The target is a tetratricopeptide repeat protein from Paramecium.

Target sequence: MIGKYNDAIIWADKALTRNSKHVNLLYSKADSLKMLGNYNDAIMWADKALMIDQKHVNSLFTKGDSLRMLRQYHEALKLLEQALNFDPNNVFSLYTKGACLQQLSNYSEAIVYYNKAILINPNFQLSKYQKTECEKQLNKKWWWQK

Starting binder sequence: MTLDEELDEQIKEAKGDEKKAAELNYLLQYRIYSLSQIVKSLGDDLAEAKAGFQEQLEAYQRGYEKHEAAMRALQ

Structure prediction before any mutation:
């Protein structure tokens, strides 16, 4: 899979030479960099897309998710809330907001956002999995009394 | 190795592992969504350029037909 993300970057770079301001090409490069774990570079390219279209939901998401991977959870939440402001049903933004809250140990609120993602897409297995992990954390201190 | 073959291997590796299966489910759904958005945007741009050229083509064809008719009327 890493080689396919590198190929996508090469393709995006060739196309961006011809149209340097194409928002979805800038986004595609940012997204591929994120999938490679190059989070700071992903943020830079997402910002280039956002300079052209400040309401580009996929670029707001890619920046927010990259910030989450850098453990900058509050900054990530800020971007994810902007993405959800423009597209309230974006299951990836809902999931990732839940993931940020989970990392801040806000398990009850994380479950709210995981449930929202599951409601919109009942086949969103990662939200279901992480919801269960949050429930285990909330239930941990009572388990041994039984 | 083709993408299909790599995905087949990941599907096999995720079998019986709840976390890996959930992560692969996310990867597949996210890549489908992301690539669909990119393909649609590129297709829309190409379609818009093609429509613009087609409109000019048709305008020059009409102009040519009108000019030919005017020349025939002068004989």
């Amino acid at each position: 899979m890493i080689g396919k993300y590198n190929d996508a970057i090469i393709w995006a770079d060739k196309a961006l030479t011809r149209n340097s301001k194409h928002v979805n090409l800038l986004y595609s490069k940012a997204d591929s960099l994120k999938m490679l774990g190059n989070y700071n570079d992903a943020i830079m390219w997402a910002d280039k897309a956002l300079m052209i279209d400040q309401k580009h939901v996929n670029s707001l998401f890619t920046k927010g998710d990259s910030l989450r991977m850098l453990r900058q959870y509050h900054e990530a939440l800020k971007l994810l809330e902007q993405a959800l402001n423009f597209d309230p049903n974006n299951v990836f933004s809902l999931y990732t907001k839940g993931a940020c809250l989970q990392q801040l140990s806000n398990y009850s609120e994380a479950i709210v956002y995981y449930n929202k993602a599951i409601l919109i897409n009942p086949n969103f297995q990662l939200s279901k999995y992480q919801k269960t992990e949050c429930e285990k954390q909330l239930n941990k201190k009572w388990w041994w009394q039984k | 190795m083709t993408l299909d073959e790599e995905l087949d291997e990941q599907i096999k590796e995720a079998k019986g592992d709840e976390k890996k299966a959930a992560e692969l489910n996310y990867l597949l759904q996210y890549r489908i969504y992301s690539l669909s958005q990119i393909v649609k945007s590129l297709g829309d741009d190409l379609a818009e350029a093609k429509a613009g050229f087609q409109e000019q083509l048709e305008a020059y064809q009409r102009g040519y037909e009108k000019h030919e008719a005017a020349m025939r009327a002068l004989q």

All structures and mutation effects described here come from computation, not from experiment.

What happens when the binder has serine in place of both Met1 and Gln37?

Result: The pair is predicted to be advantageous, and this candidate becomes the current lead. The starting binder cannot be placed reliably on the target, but this one can, with Ser37 hydrogen bonding to target Asn58. Ser1 makes no lasting contact, although either mutation could contribute.

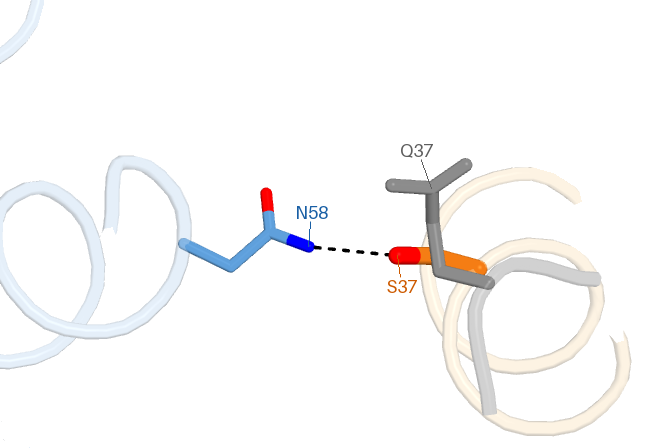
Serine in place of Gln37 by target Asn58, with the old side chain gray, the new one orange and target residues blue. Dashes in these pictures mark polar contacts in a single prediction; the discussion ignores those that don't recur across predictions.

What about glutamine in place of Tyr26 and threonine in place of Asp45?

Result: This candidate is computed to be unfavorable. In the current lead, Tyr26 rests against target Phe92, Tyr95, Phe124 and Leu126, and Asp45 hydrogen bonds to target His22. The mutated binder has no dependable placement, perhaps because that hydrophobic patch needs a ring.

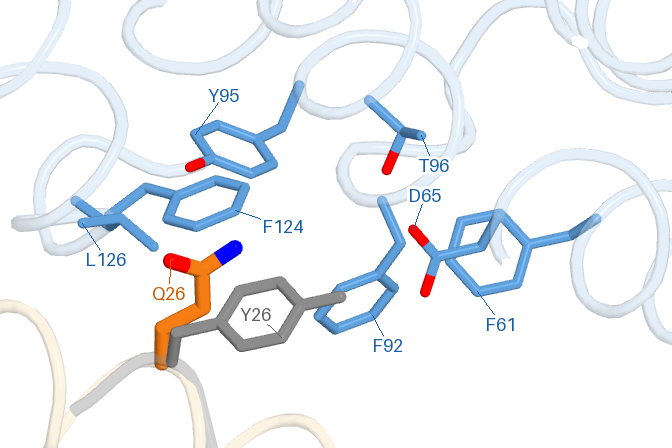
Glutamine in place of Tyr26, overlaid on the earlier pose near target Phe92, Tyr95, Phe124 and Leu126.

How does the binder fare with glutamine in place of Arg31 and alanine in place of Glu55?

Result: The mutations are predicted to be tolerated, but are not kept. Arg31, in helix 2, lies against target Tyr5 and forms a salt bridge with target Asp31. Glutamine instead hydrogen bonds to that tyrosine, which may compensate. Position 55 has no steady partner either way.

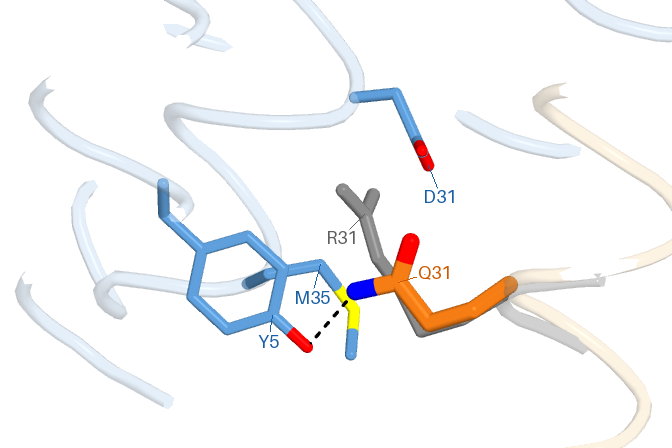
Glutamine in place of Arg31, with target Tyr5, Asp31 and Met35.

What follows from lysine in place of Arg31 and threonine in place of Tyr33?

Result: Together they are predicted to be damaging, leaving the binding arrangement uncertain. Tyr33 had hydrogen bonded to target Asn58 and Asn90 and leaned on target Phe92. Since position 31 accepts glutamine, losing the tyrosine is the likelier cause.

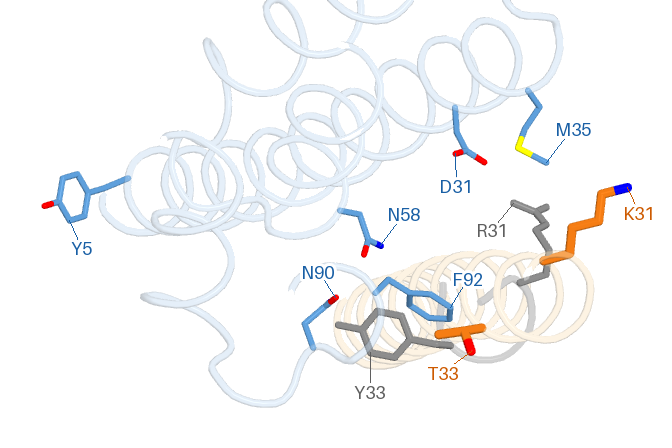
Threonine in place of Tyr33 and lysine in place of Arg31, near target Asp31, Asn58, Asn90 and Phe92.

What does isoleucine in place of Glu6 do in helix 1?

Result: It is computed to be neutral, so the current lead stands. A hydrogen bond to the backbone of target Met1 disappears, as does packing of binder Ile38 and Ser41 against target Ser28 and Asn24. The contacts do not explain why these losses cost so little.

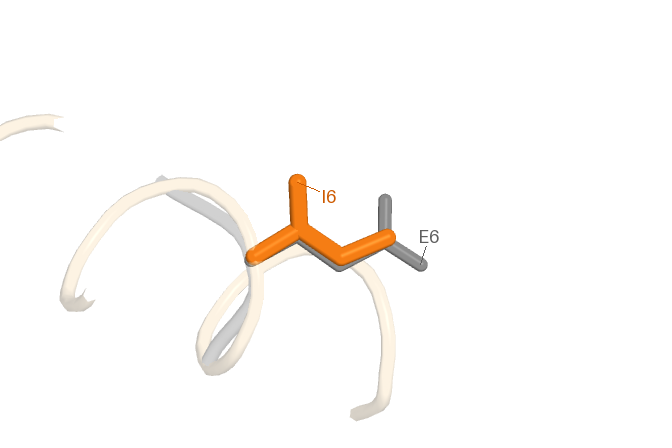
Isoleucine in place of Glu6, with the old binder overlaid on the new pose.

What about asparagine in place of Gln10 and phenylalanine in place of Tyr33?

Result: This pair is predicted to be tolerated and is not adopted. Gln10 only grazed target Met1. Phe33 still sits against target Asn58 and Phe92, though the tyrosine's hydrogen bonds and binder Arg31's salt bridge are gone. The ring seems to matter more than its hydroxyl.

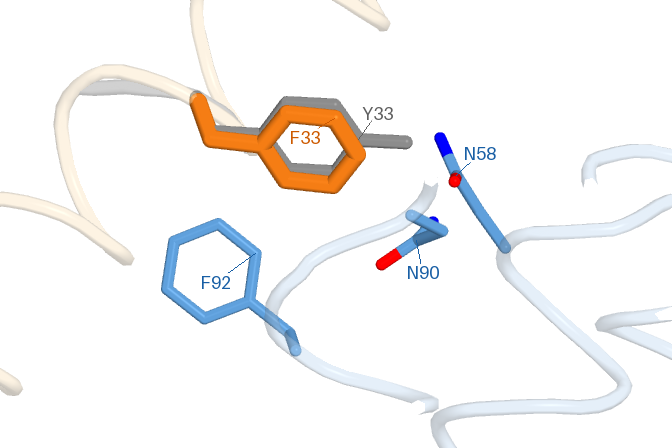
Phenylalanine in place of Tyr33, with target Asn58, Asn90 and Phe92.

How do valine in place of Leu3 and tyrosine in place of Ile38 compare with the current lead?

Result: The computed effect is neutral, and neither is kept. Valine retains leucine's contact with target Lys4. Tyr38 touches target Ser28 as isoleucine did, but no longer meets target Tyr27, suggesting some latitude here.

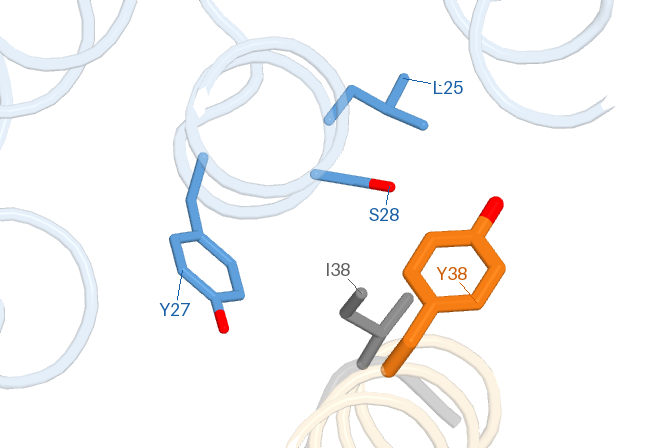
Tyrosine in place of Ile38, with target Leu25, Tyr27 and Ser28.

What happens in helix 2 with glutamine in place of Ala22 and phenylalanine in place of Leu27?

Result: The candidate is predicted to be severely damaging to the interface, and no reliable complex emerges. Ala22 had nestled against target Gln125 and Leu126, and Leu27 against target Met1. Both replacements are larger, so crowding at either site is plausible.

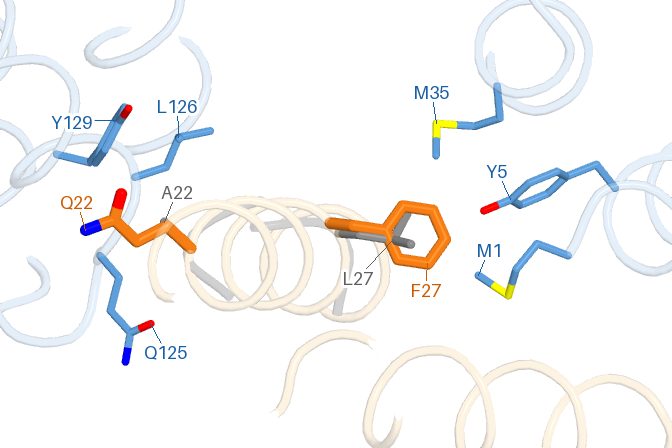
Glutamine in place of Ala22 and phenylalanine in place of Leu27, overlaid on the earlier pose near target Met1, Gln125 and Leu126.

What comes of glutamate in place of Asp45 and phenylalanine in place of Leu46, in the loop after helix 2?

Result: This pair is computed to be strongly favorable and joins the current lead. Leu46 had no stable contact, whereas Phe46 settles against target Ala15, Asn19, His22 and Leu25. Position 45 trades its hydrogen bond to target His22 for one from its backbone to target Arg18. Nearby, the backbone of binder Ser41 bonds to target His22 as its bond to target Asn24 is lost, and binder Glu48 and Ala49 reach target Lys14 and Trp11, respectively. Burying the new ring probably helps, though its effect is not isolated.

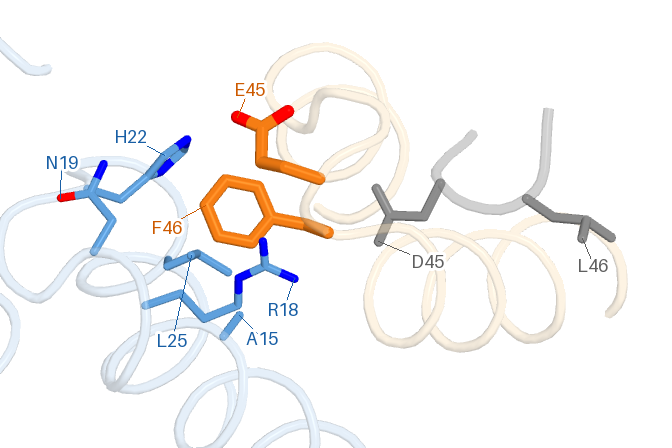
Phenylalanine in place of Leu46 and glutamate in place of Asp45 near target Ala15, Arg18, His22 and Leu25, with the old binder overlaid on the new pose.

What about histidine in place of Tyr64 and valine in place of Glu68, in helix 3?

Result: These are computed to be strongly unfavorable. Both original residues hydrogen bond to target Asn123, and neither replacement holds any contact. Binder Asn25 also loses its bond to that residue's backbone, and binder Arg31 its salt bridge. The polar network around target Asn123 may anchor this end of the binder.

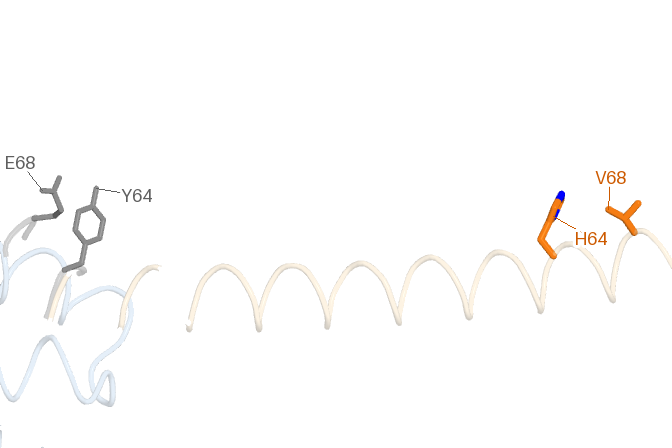
Histidine in place of Tyr64 and valine in place of Glu68, with the old binder overlaid on the new pose.

How does helix 3 respond to tyrosine in place of Gly52?

Result: The mutation is predicted to be advantageous and is carried forward. Glycine only brushed target Trp11. Tyrosine lies against target Asp7, Ala8 and Trp11 and hydrogen bonds to the backbone of target Lys4 and Ala8. Filling this space apparently outweighs the losses nearby, including binder Glu48's salt bridge.

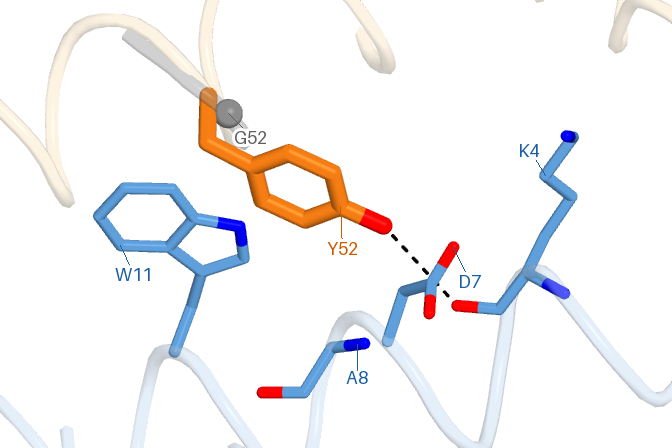
Tyrosine in place of Gly52, with target Lys4, Asp7, Ala8 and Trp11.

What follows from proline in place of Leu27 and tyrosine in place of Ser41?

Result: The combination is predicted to be damaging. Tyr41 preserves serine's contacts with target His22 and Asn24, and position 27 remains marginal to the interface. However, binder Glu18 and Asn25 lose contacts with target Tyr129 and Asn123, possibly because proline distorts helix 2.

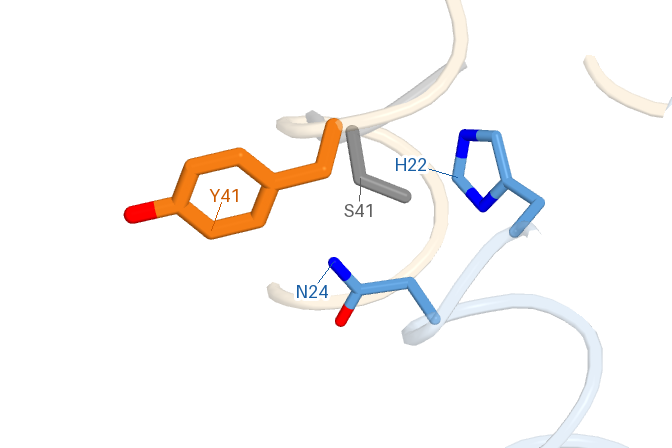
Tyrosine in place of Ser41, with target His22 and Asn24.

What does phenylalanine in place of Tyr30 do?

Result: It is predicted to be tolerated, leaving the current lead unchanged. Hydrogen bonds to target Tyr27 and Asp31 vanish, while the ring stays against target Asp31, Phe61 and Phe92. Packing appears to be this position's main contribution.

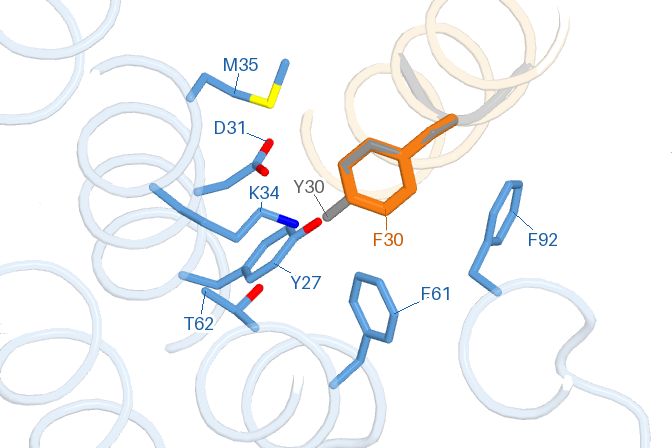
Phenylalanine in place of Tyr30, near target Tyr27, Asp31, Phe61 and Phe92.

What about glutamine in place of Glu6 and phenylalanine in place of Lys19?

Result: Computed to be neutral, this candidate is set aside. Gln6 keeps glutamate's contacts with target Met1, so the charge seems dispensable. Phe19 adds target Leu126 to lysine's contact with target Tyr129, without evident benefit.

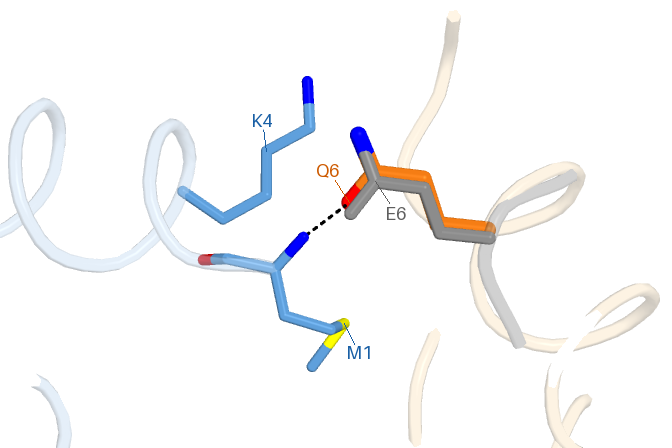
Glutamine in place of Glu6, with target Met1 and Lys4.

How does the binder fare with isoleucine in place of Glu45 and phenylalanine in place of Glu48?

Result: The pair is computed to be unfavorable. Position 48 touches target Trp11 either way, but position 45 loses its backbone hydrogen bond to target Arg18. A branched residue may reshape the loop, or removing two acids may suit this positively charged patch poorly.

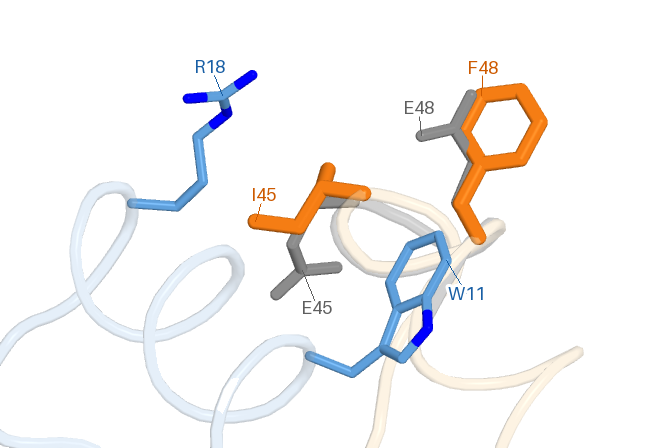
Phenylalanine in place of Glu48 and isoleucine in place of Glu45, with target Trp11 and Arg18.

What happens with methionine in place of Phe46?

Result: Methionine is predicted to be tolerated, though phenylalanine stays. Both contact target Ala15, Arg18, His22 and Leu25, so an aromatic ring seems unnecessary. Leucine made no stable contact earlier, which suggests that shape or the neighboring residues also matter.

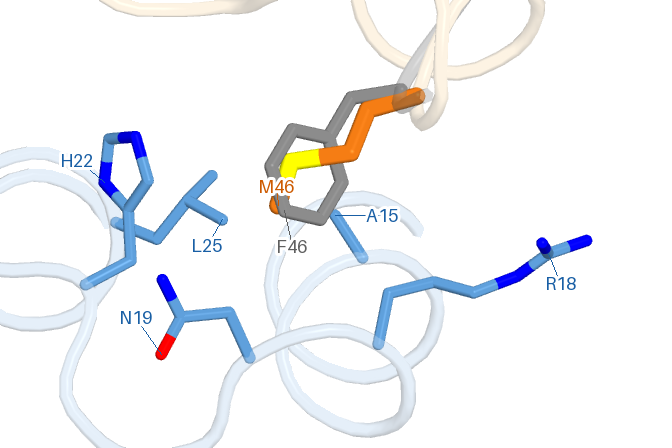
Methionine in place of Phe46, near target Ala15, Arg18, His22 and Leu25.

What comes of glutamate in place of Ala49 and arginine in place of Tyr52?

Result: The net effect is computed to be neutral, and neither is retained. Of tyrosine's partners, Arg52 keeps only target Trp11. Glu49 presses against target Trp11 and Ala15, which alanine scarcely reached, and forms a salt bridge with target Arg18. Gains and losses may cancel.

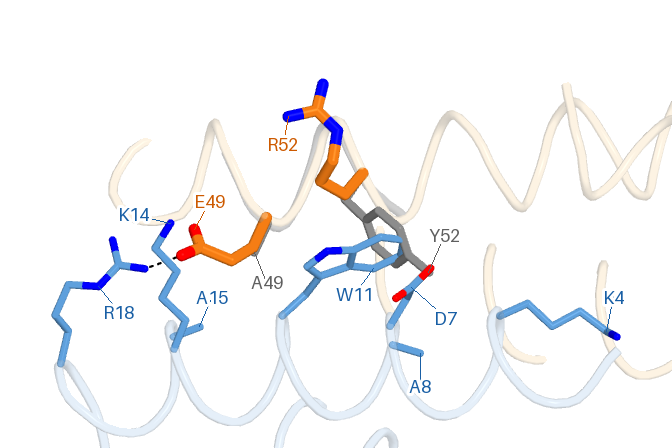
Arginine in place of Tyr52 and glutamate in place of Ala49, near target Trp11, Ala15 and Arg18.

What about threonine in place of Tyr30 and leucine in place of Tyr33?

Result: This pair is predicted to be severely damaging. Both smaller residues still reach target Phe92, but lose the tyrosines' hydrogen bonds and their packing against target Asp31, Asn58 and Phe61. Since each position accepts phenylalanine, the missing rings are the likely cause.

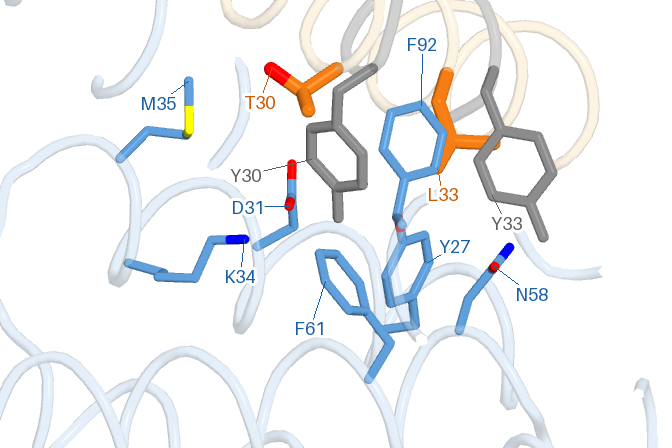
Threonine in place of Tyr30 and leucine in place of Tyr33, near target Asp31, Asn58, Phe61 and Phe92.

What follows from histidine in place of Tyr52 and aspartate in place of Glu68?

Result: The mutations are predicted to be tolerated, and the current lead stands. His52 gives up tyrosine's wider contacts but both touches and hydrogen bonds to target Trp11, while binder Gln56 picks up a bond to the backbone of target Lys4, perhaps compensating. Asp68 preserves the bond to target Asn123.

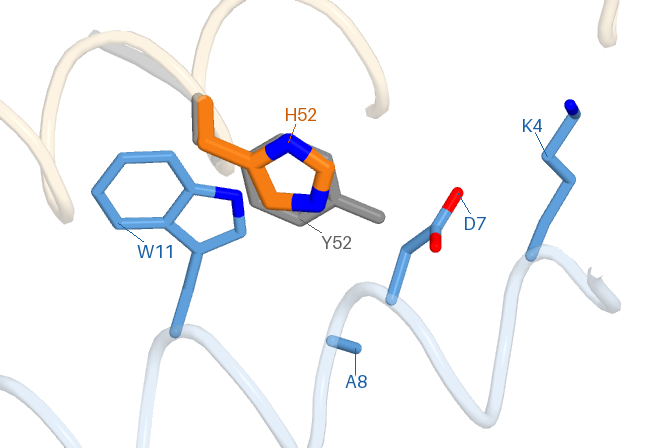
Histidine in place of Tyr52, with target Lys4, Asp7, Ala8 and Trp11.

The best design overall is computed to be far more favorable than the start. It carries serine in place of Met1 and Gln37, glutamate in place of Asp45, phenylalanine in place of Leu46 and tyrosine in place of Gly52.

Final binder sequence: STLDEELDEQIKEAKGDEKKAAELNYLLQYRIYSLSSIVKSLGDEFAEAKAYFQEQLEAYQRGYEKHEAAMRALQ

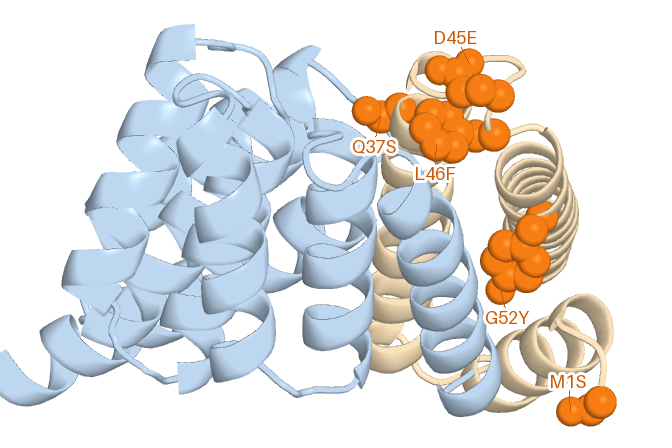
The final complex, with the target pale blue, the binder pale orange and side chains that differ from the start as orange spheres.

Against this target, the predictions favor aromatic rings at binder positions 26, 30 and 33, gathered around target Phe92, with the hydroxyl optional at either 30 or 33. They favor serine at 37 facing target Asn58, glutamate at 45 beside phenylalanine or methionine at 46, and hydrogen bonding side chains at 64 and 68 for target Asn123. Binder position 52 does better with a side chain that reaches target Trp11: tyrosine serves, as do histidine and arginine alongside their accompanying mutations.

The predictions argue against removing the central rings, breaking the network around target Asn123, or making binder positions 45 and 48 both hydrophobic. Extra bulk at binder positions 22 and 27 and proline within helix 2 also look risky, although each of these warnings rests on paired mutations.